Biochemist: What is the target?

Structural biologist: A WYL domain-containing protein from Pseudomonadota, possibly just one domain of it. The binder is a nanobody.

Biochemist: These are the sequences, each numbered sequentially along its chain, with no antibody numbering scheme.

Target: MRLKAWVASESPSRLTHPDLDVLASVTRAIHQECPLGIEYHSISSGLSDREIVPFALIDNGLRWHVRAFDRKSQEFRDFVITCIKQPMVLKGMPVAPHEVSDQDIQWTRILELDLVPHPDQPHPEISEMDYGMERGMLKMKLRAAMAGYILRKWSVDCSPTHKLNGPEHRLWLRNHLVLYGVRSAVLAPGYESREPVEPEQDCD

Starting nanobody: QVQLQESGGGLVQPGGSLRLSCAASGTTFNSHLMGWYRQAPGKERELVASIVIIDLKEYAESVEGRFTISRDNVKNTLYLQMNSLKPEDTAMYYCRDVVHKSWGQGTQVTVSS

Computed backbone of the complex, before any changes:
């Protein structure tokens, strides 16, 4: 008797693959809770040297990011891992209290998204089955920092009046006001923000 | 809040094997970065092995080739297979979810003749 039968599967390739040595340095800095020195290669601003305080990895479906406090900008942000060069784990260098993940409101805030079948699309019962909805709704909990990536990836219509017409918009965010104060919401389809938009990091 | 429960520690002779398990519960969010740490008496807690959700694995130099970290996302369980155990591996072993800042209570591994 065989232990396990394997089912053939295939997934789309990622756009780029990270250098394993860079990823290793990032994960060691996260585990050691210390800063990471990097060269960051930005399309918009060019090469810069930075010290970052990384604390999490993020997969947006195309590229891996690291979420970190950026000592240069004094803000928490995402860095595209394939755009990181020459990482150096700064073991023993202190991390200030304002640089830790507990201070990142976009990371610590948990949203509950009320996702329903798009009102203007036919056959809502198929979407209910496909997304495993309970009583016509999928309640999804996720970090504010992740919300825009997921809403974009799933093509969720986040407009207040479900105005997006494409067939890819199988879901509507019924409680769109939950995105108030969410920086990543600039990525959400149909959501209007008054803040300047930087929907992806500077690499690529 | 993520809760972590380790199991599988014990007493084993040098050259023996143990498999540690860490069951995770209490959240719908999957952590992309988990690891096993150990702490011997009088020493600082050290990282032994880490895994990201896409199966990228890292090991401390002292255990490379002998220990294997793995993850079952269906069971939400992290494993550490420890082979060719040495007296120097004697320690309390802890599971950690770095993103959720959670630790297990630990499981003792003792390697002696």
């Amino acid at each position: 008797m065989r232990l396990k039968a394997w089912v053939a599967s295939e997934s789309p390739s990622r756009l780029t693959h990270p250098d394993l040595d860079v990823l290793a340095s990032v994960t060691r800095a996260i585990h050691q809770e210390c800063p990471l020195g990097i060269e960051y290669h930005s399309i918009s601003s060019g090469l810069s040297d930075r010290e970052i305080v990384p604390f999490a990895l993020i997969d947006n479906g195309l590229r891996w990011h690291v979420r970190a406090f950026d000592r240069k900008s004094q803000e928490f942000r995402d860095f595209v891992i394939t755009c990181i060069k020459q990482p150096m784990v700064l073991k023993g260098m202190p991390v200030a209290p304002h640089e830790v993940s507990d201070q990142d409101i976009q990371w610590t805030r948990i949203l509950e998204l009320d996702l329903v079948p798009h009102p203007d699309q036919p056959h809502p019962e198929i979407s209910e089955m496909d997304y495993g909805m309970e009583r016509g709704m999928l309640k999804m909990k996720l970090r504010a920092a992740m919300a825009g990536y997921i809403l974009r990836k799933w093509s969720v219509d986040c407009s207040p009046t479900h105005k997006l017409n494409g067939p890819e918009h199988r879901l509507w965010l019924r409680n769109h006001l939950v995105l108030y104060g969410v920086r990543s919401a600039v990525l959400a389809p149909g959501y209007e923000s008054r803040e300047p938009v930087e929907p992806e990091q500077d690499c690529d | 809040q993520v809760q972590l429960q380790e199991s599988g520690g014990g007493l084993v002779q040098p050259g023996g094997s143990l498999r540690l398990s860490c069951a995770a519960s209490g959240t719908t969010f999957n952590s992309h970065l988990m690891g096993w740490y150990r702490q011997a008496p009088g020493k600082e807690r050290e990282l032994v092995a880490s895994i990201v959700i896409i199966d990228l694995k890292e090991y401390a130099e002292s255990v490379e080739g002998r220990f294997t970290i793995s993850r079952d996302n269906v069971k939400n369980t992290l494993y550490l297979q420890m082979n060719s155990l040495k007296p120097e591996d004697t320690a309390m072993y802890y599971c950690r979810d770095v993103v959720h800042k959670s630790w297990g209570q630990g499981t003792q591994v003792t390697v002696s003749s």

Where is the site?

Structural biologist: It spans a target helix bearing Leu23, Thr27, Arg28, Ile30 and His31, strand residues including Leu57 and Trp64, and a stretch around Asp102 and Trp107. All structures here are computer models, and all binding effects are predicted from them, not measured.

Biochemist: Briefly, what do Leu33→Gly and Arg96→Tyr together do to binding?

Structural biologist: They are predicted to impair it severely. Leu33, in CDR1, rests against the target's Thr27, Ile30 and His31, while Arg96, in CDR3, forms a salt bridge with its Glu33. The mutant gives up both a hydrophobic side chain and a charge, and has no reliable pose. Neither swap can be singled out, and the starting design remains the running best.

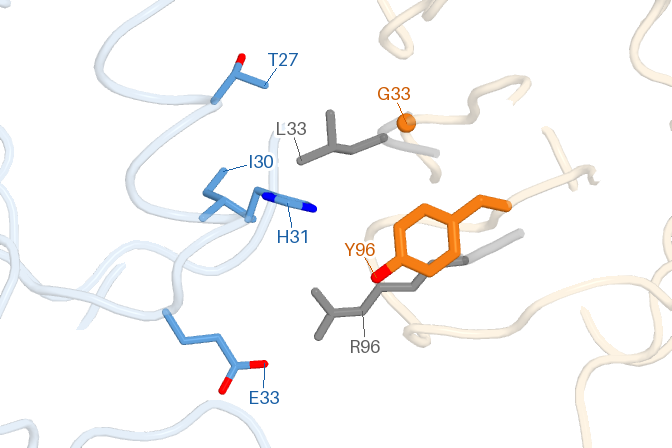
Leu33→Gly and Arg96→Tyr by the target's Thr27, Ile30, His31 and Glu33, with old side chains gray, new ones orange and target residues blue. Each close-up shows one of several predicted models, with close polar atoms joined by dashes; the text follows the consensus of the predictions, so the two can differ.

Biochemist: Is the His100→Ile mutant going to bind worse?

Structural biologist: No, better, according to the prediction. His100, in CDR3, only grazes the target's Arg143, and isoleucine makes no lasting contact. The gain may be indirect: the pose shifts, letting Leu33 reach the target's Leu57, Ser50 hydrogen-bond to its His31, and Val98 meet its Ile30. This becomes the running best.

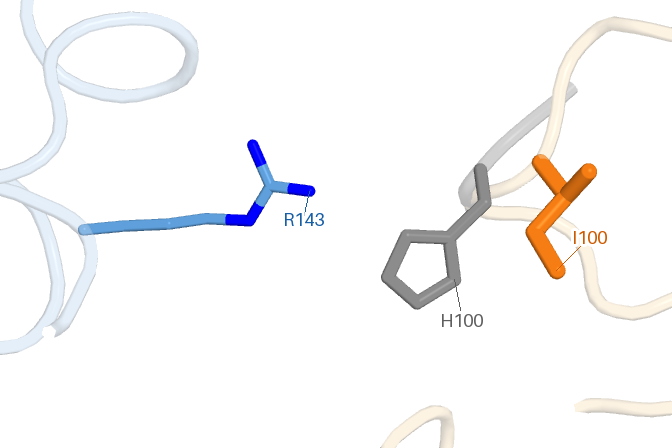
His100→Ile near the target's Arg143.

Biochemist: Does Leu33→Gly alone tend to improve or spoil binding?

Structural biologist: It tends to spoil it, badly, in the models. Leucine now covers the target's Thr27, Ile30, His31 and Leu57, and with glycine no convincing complex forms. Removing the side chain probably leaves a cavity and loosens the loop. This swap could account for the earlier double mutant's result, leaving the effect of Tyr96 unknown.

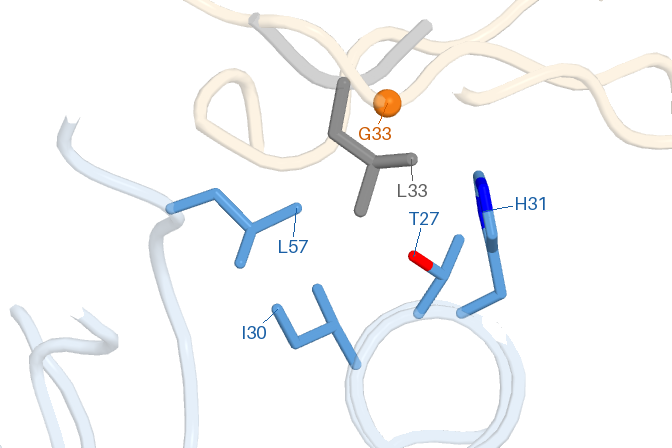
Leu33→Gly beside the target's Thr27, Ile30, His31 and Leu57.

Biochemist: Relative to the running best, would Val52→Pro be expected to raise or lower binding?

Structural biologist: Lower it, most likely, and by a lot. Val52, in CDR2, leans on the target's Leu57, whereas the proline mutant finds no dependable pose. Proline is also nonpolar, so I suspect that its rigid ring and missing backbone NH distort CDR2.

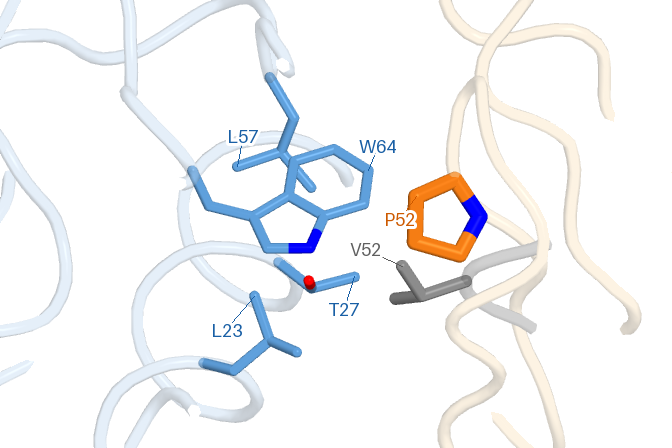
Val52→Pro among the target's Leu23, Thr27, Leu57 and Trp64.

Biochemist: Is Leu56→Glu with Val98→Thr an upgrade?

Structural biologist: No, a steep predicted downgrade. Leu56 in CDR2 touches the target's Leu23, and Val98 in CDR3 its Ile30. The swaps put polar groups into both hydrophobic contacts, and the mutant cannot be placed with confidence. Burying a carboxylate or a hydroxyl without a partner is costly, so either could be responsible.

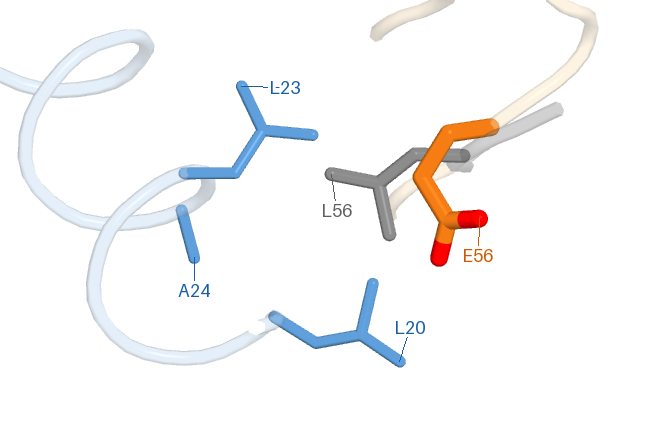
Leu56→Glu near the target's Leu20, Leu23 and Ala24.

Biochemist: In short, Glu58→Arg and binding?

Structural biologist: The models say it impairs it greatly. Glu58, in CDR2, lies against the target's Ala24, hydrogen-bonds to its Thr27 and forms a salt bridge with its Arg28. With arginine there is no trustworthy pose, presumably because attraction to Arg28 turns into repulsion.

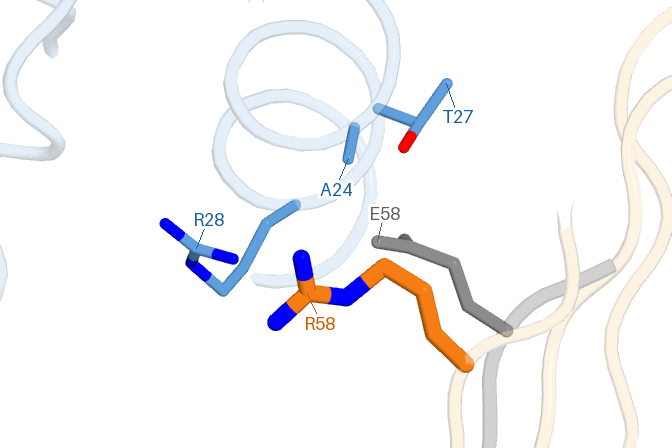
Glu58→Arg by the target's Ala24, Thr27 and Arg28.

Biochemist: Will the Ile54→Phe mutant bind worse?

Structural biologist: No, it is predicted to bind far better. Ile54, in CDR2, has no consistent partner, but phenylalanine reaches the target's His17, Pro18 and Trp64. All three have rings, which suit a flat aromatic side chain. Nearby, Ile53 picks up the target's Leu23 and Leu57, and Val52 trades Leu57 for Leu23. Leu33 loses Leu57 too, and framework Tyr37 loses a hydrogen bond to the target's His31 backbone. This is the new running best.

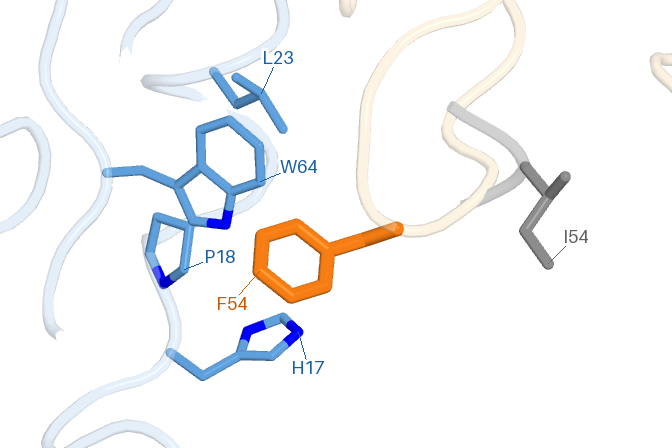
Ile54→Phe with the target's His17, Pro18, Leu23 and Trp64, the old binder laid onto the new pose.

Biochemist: Do Ser50→Phe and Arg96→Pro tend to improve or spoil binding?

Structural biologist: They tend to spoil it, by a wide computed margin. Ser50, in CDR2, touches the target's His31, and phenylalanine adds its Thr27 and Arg28. Arg96 only brushes the target's Glu33 at this stage, and proline holds nothing. The pose moves, and despite some new contacts, His32 and Ile53 lose the target's Leu57 and Leu33 loses its His31. Proline might deform the base of CDR3, but the two effects cannot be separated.

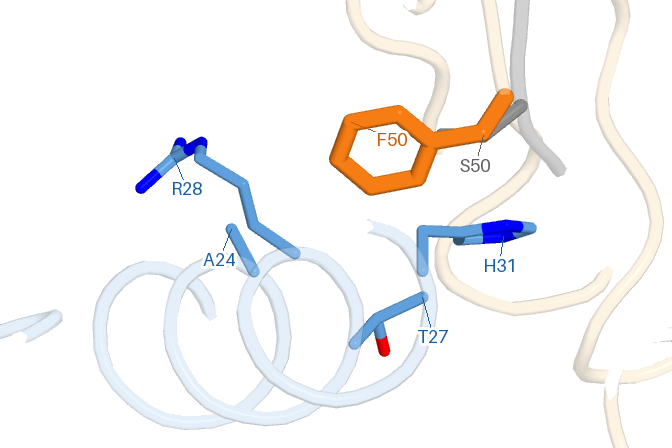
Ser50→Phe against the target's Ala24, Thr27, Arg28 and His31.

Biochemist: Would Ile53→Gln be expected to raise or lower binding against the running best?

Structural biologist: Lower it sharply, most likely. Ile53, in CDR2, nestles among the target's Leu23, Leu57 and Trp64, and glutamine keeps only Trp64. The pose shifts, and although Val52 gains Leu57 and Trp64, Phe54 loses all its ring partners. A polar amide seems a poor fit for this greasy patch.

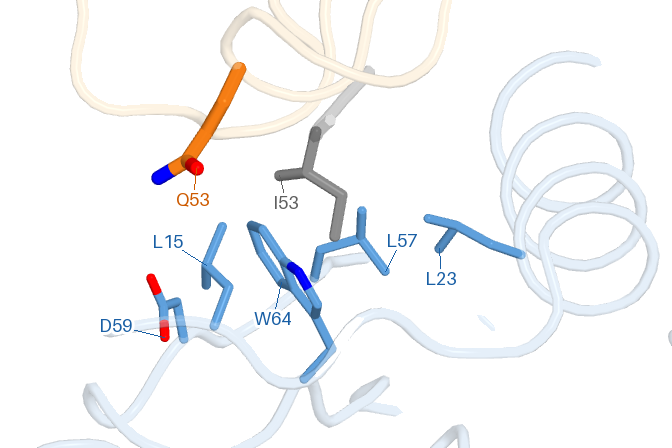
Ile53→Gln near the target's Leu23, Leu57 and Trp64.

Biochemist: Is Ser50→Tyr with Ile100→Asn an upgrade?

Structural biologist: Yes, a predicted upgrade, and the new running best. Tyrosine keeps serine's contact with the target's His31 and adds its Thr27. Where Ile100 had no partner, asparagine hydrogen-bonds to the target's Arg143. The pose adjusts, bringing Phe29 of CDR1 onto the target's Ile110, Lys141 and Leu142, while Leu33 and Tyr37 leave its His31. The credit belongs to the pair, but a ring can evidently fit at position 50.

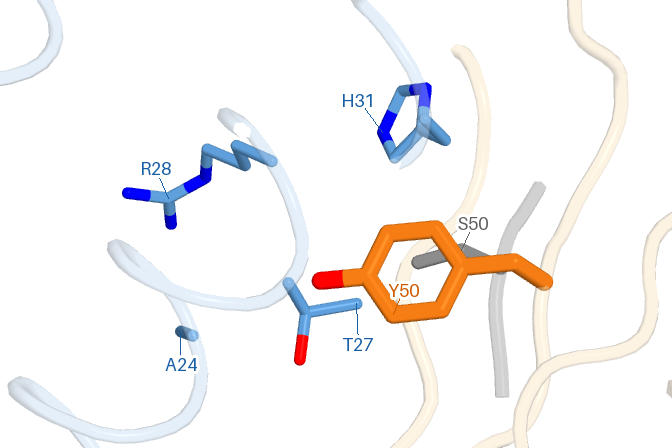
Ser50→Tyr against the target's Ala24, Thr27, Arg28 and His31.

Biochemist: Briefly, Phe29→Ile plus Lys101→Leu, and binding?

Structural biologist: Heavily impaired, in the prediction. Phe29 spreads over the target's Ile110, Lys141, Leu142 and Arg143. Lys101, in CDR3, hydrogen-bonds to the target's Ser101 and forms a salt bridge with its Asp102. The mutant has no credible pose. Isoleucine offers less surface and leucine no charge, and either loss could matter.

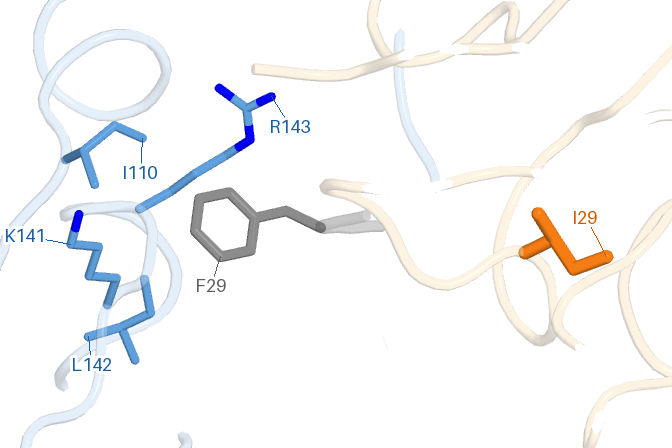
Phe29→Ile by the target's Ile110, Lys141, Leu142 and Arg143, the mutant laid onto the earlier design's pose.

Biochemist: Is the mutant with Glu58→Asn and Lys101→Arg going to bind worse?

Structural biologist: Yes, much worse, as modelled. Asparagine hardly reaches the target's Arg28, so Glu58's salt bridge is gone. Arginine preserves Lys101's bridge to the target's Asp102 but drops the hydrogen bond to its Ser101. His32 and Ile53 also lose the target's Leu57, although Leu33 gains it. The missing acid is my suspect, given the Glu58→Arg result, but it is not isolated here.

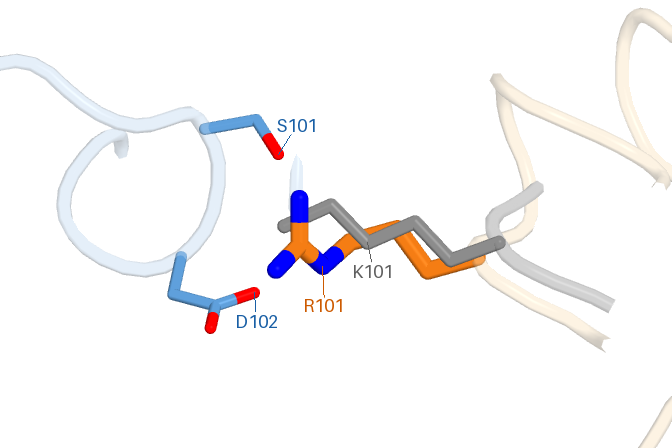
Lys101→Arg beside the target's Ser101 and Asp102.

Biochemist: Does Leu56→Tyr tend to improve or spoil binding?

Structural biologist: It seems to do neither in the models. Both side chains rest on the target's Leu23 and Ala24, and a new hydrogen bond from the binder's Asn30 to the target's Arg143 brings no evident benefit. The position apparently accepts either source of nonpolar surface. The running best keeps leucine.

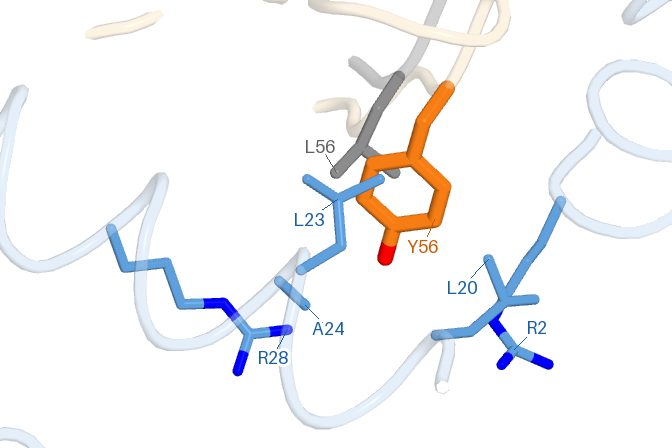
Leu56→Tyr near the target's Leu20, Leu23, Ala24 and Arg28.

Biochemist: Relative to the running best, should Leu33→Glu with Tyr50→Ile raise or lower binding?

Structural biologist: Lower it drastically, the prediction says. Leu33 sits on the target's Thr27 and Ile30, and Tyr50 on its Thr27 and His31. The mutant settles into no reliable pose. A charge against Ile30 and the loss of a broad ring are both plausible causes, acting on the same helix.

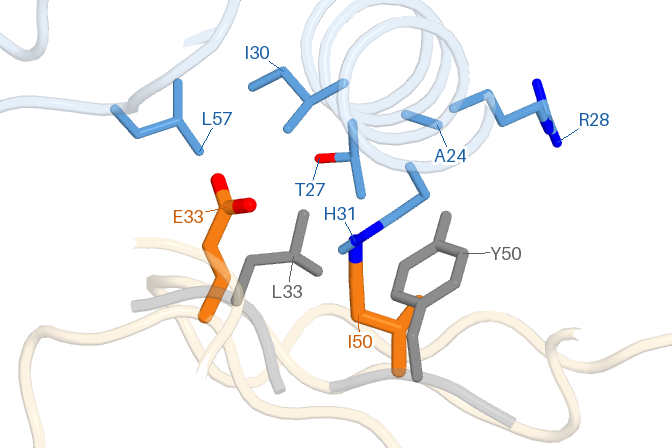
Leu33→Glu and Tyr50→Ile around the target's Thr27, Ile30 and His31.

Biochemist: Is His32→Tyr with Lys101→His an upgrade?

Structural biologist: No, a predicted downgrade. In CDR1, tyrosine retains His32's contacts with the target's Leu57 and Trp64, and adds a hydrogen bond to the Leu57 backbone. Histidine at 101, shorter than lysine and mostly neutral, loses the bridge to the target's Asp102 and scarcely meets its Ser101. That loss may outweigh the gains, though Tyr32 is not assessed alone.

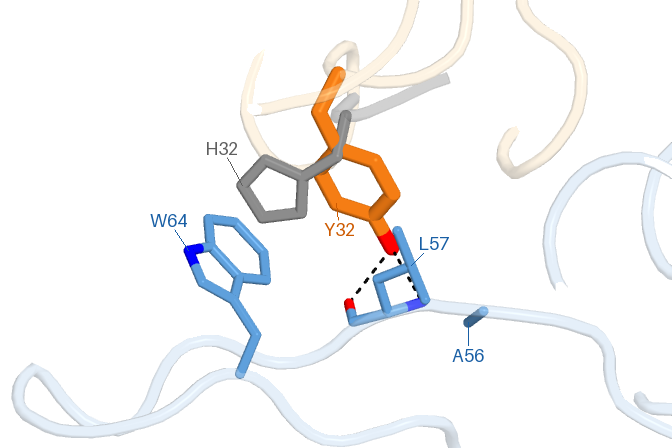
His32→Tyr by the target's Ala56, Leu57 and Trp64.

Biochemist: In brief, Arg96→Thr and binding?

Structural biologist: It is predicted to impair it. In the running best, Arg96 hydrogen-bonds to the target's His31 backbone and forms a salt bridge with its Glu33. Short, neutral threonine does neither. Elsewhere, Phe29 slips off the target's Lys141 and Leu142, and Val98 off its Ile30, so the damage may be spread out.

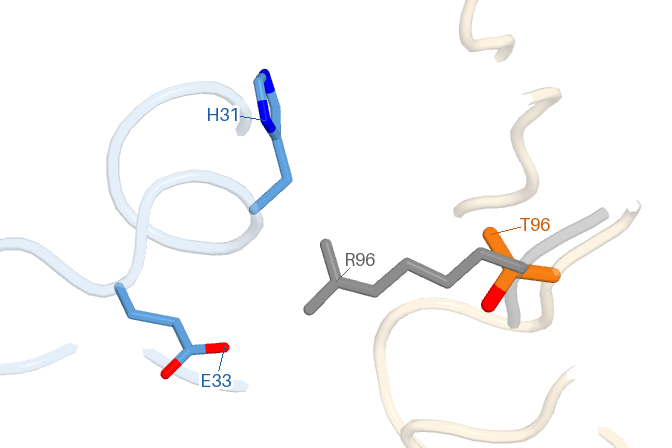
Arg96→Thr near the target's His31 and Glu33.

Biochemist: Is the Arg96→Lys mutant going to bind worse?

Structural biologist: No, about equally, by prediction, and Arg96 stays. Lysine also lacks any persistent contact with the target's His31 or Glu33, and Val98 again loses the target's Ile30, so those contacts alone cannot explain the threonine result. Phe29 keeps its partners this time. Perhaps a long, positive side chain is enough, even without a fixed salt bridge.

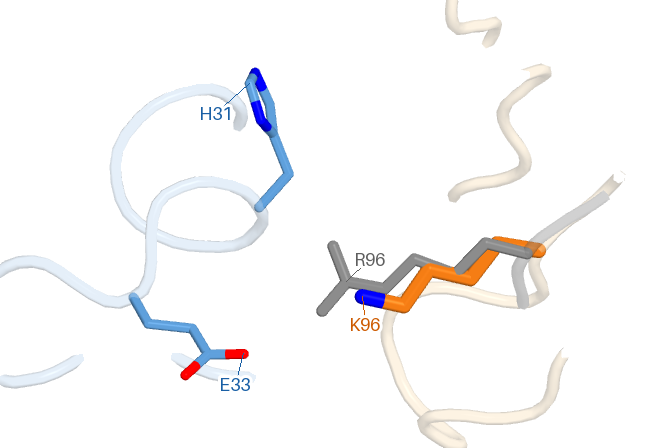
Arg96→Lys near the target's His31 and Glu33.

Biochemist: Which design is best overall?

Structural biologist: The one carrying Ser50→Tyr, Ile54→Phe and His100→Asn, the last by way of isoleucine. It is predicted to bind far better than the start, with a confidently modelled interface.

Its sequence: QVQLQESGGGLVQPGGSLRLSCAASGTTFNSHLMGWYRQAPGKERELVAYIVIFDLKEYAESVEGRFTISRDNVKNTLYLQMNSLKPEDTAMYYCRDVVNKSWGQGTQVTVSS

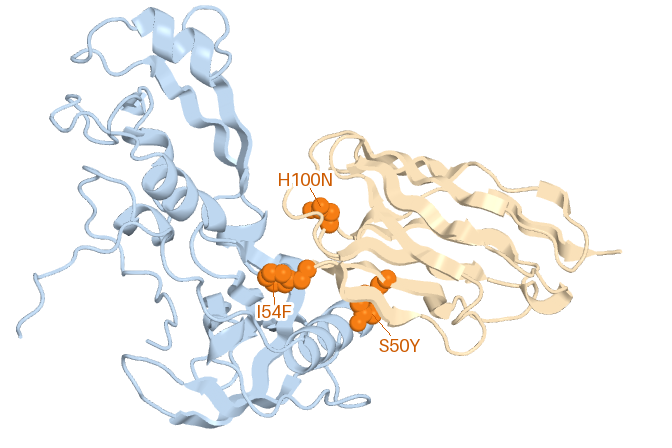
The final complex, with the target pale blue, the binder pale orange and side chains that differ from the start as orange spheres.

Biochemist: So what does this target want from a binder?

Structural biologist: The predictions favor a hydrophobic center: binder Leu33 on the target's Thr27 and Ile30, Ile53 among its Leu23, Leu57 and Trp64, and an aromatic Phe54 against its His17, Pro18 and Trp64. Leucine or tyrosine serves at binder position 56. Tyr50 on the target's helix and Asn100 bonding to its Arg143 are favored as a pair, with Phe29 reaching its Ile110 and Leu142.

Around that center, they favor complementary charges: Glu58 facing the target's Arg28, arginine or lysine at 96 near its Glu33, and probably Lys101 at its Asp102, although that lysine is never swapped alone. They disfavor glycine at 33, proline at 52, a positive charge at 58, threonine at 96, and polar side chains in the hydrophobic contacts, most clearly at 53.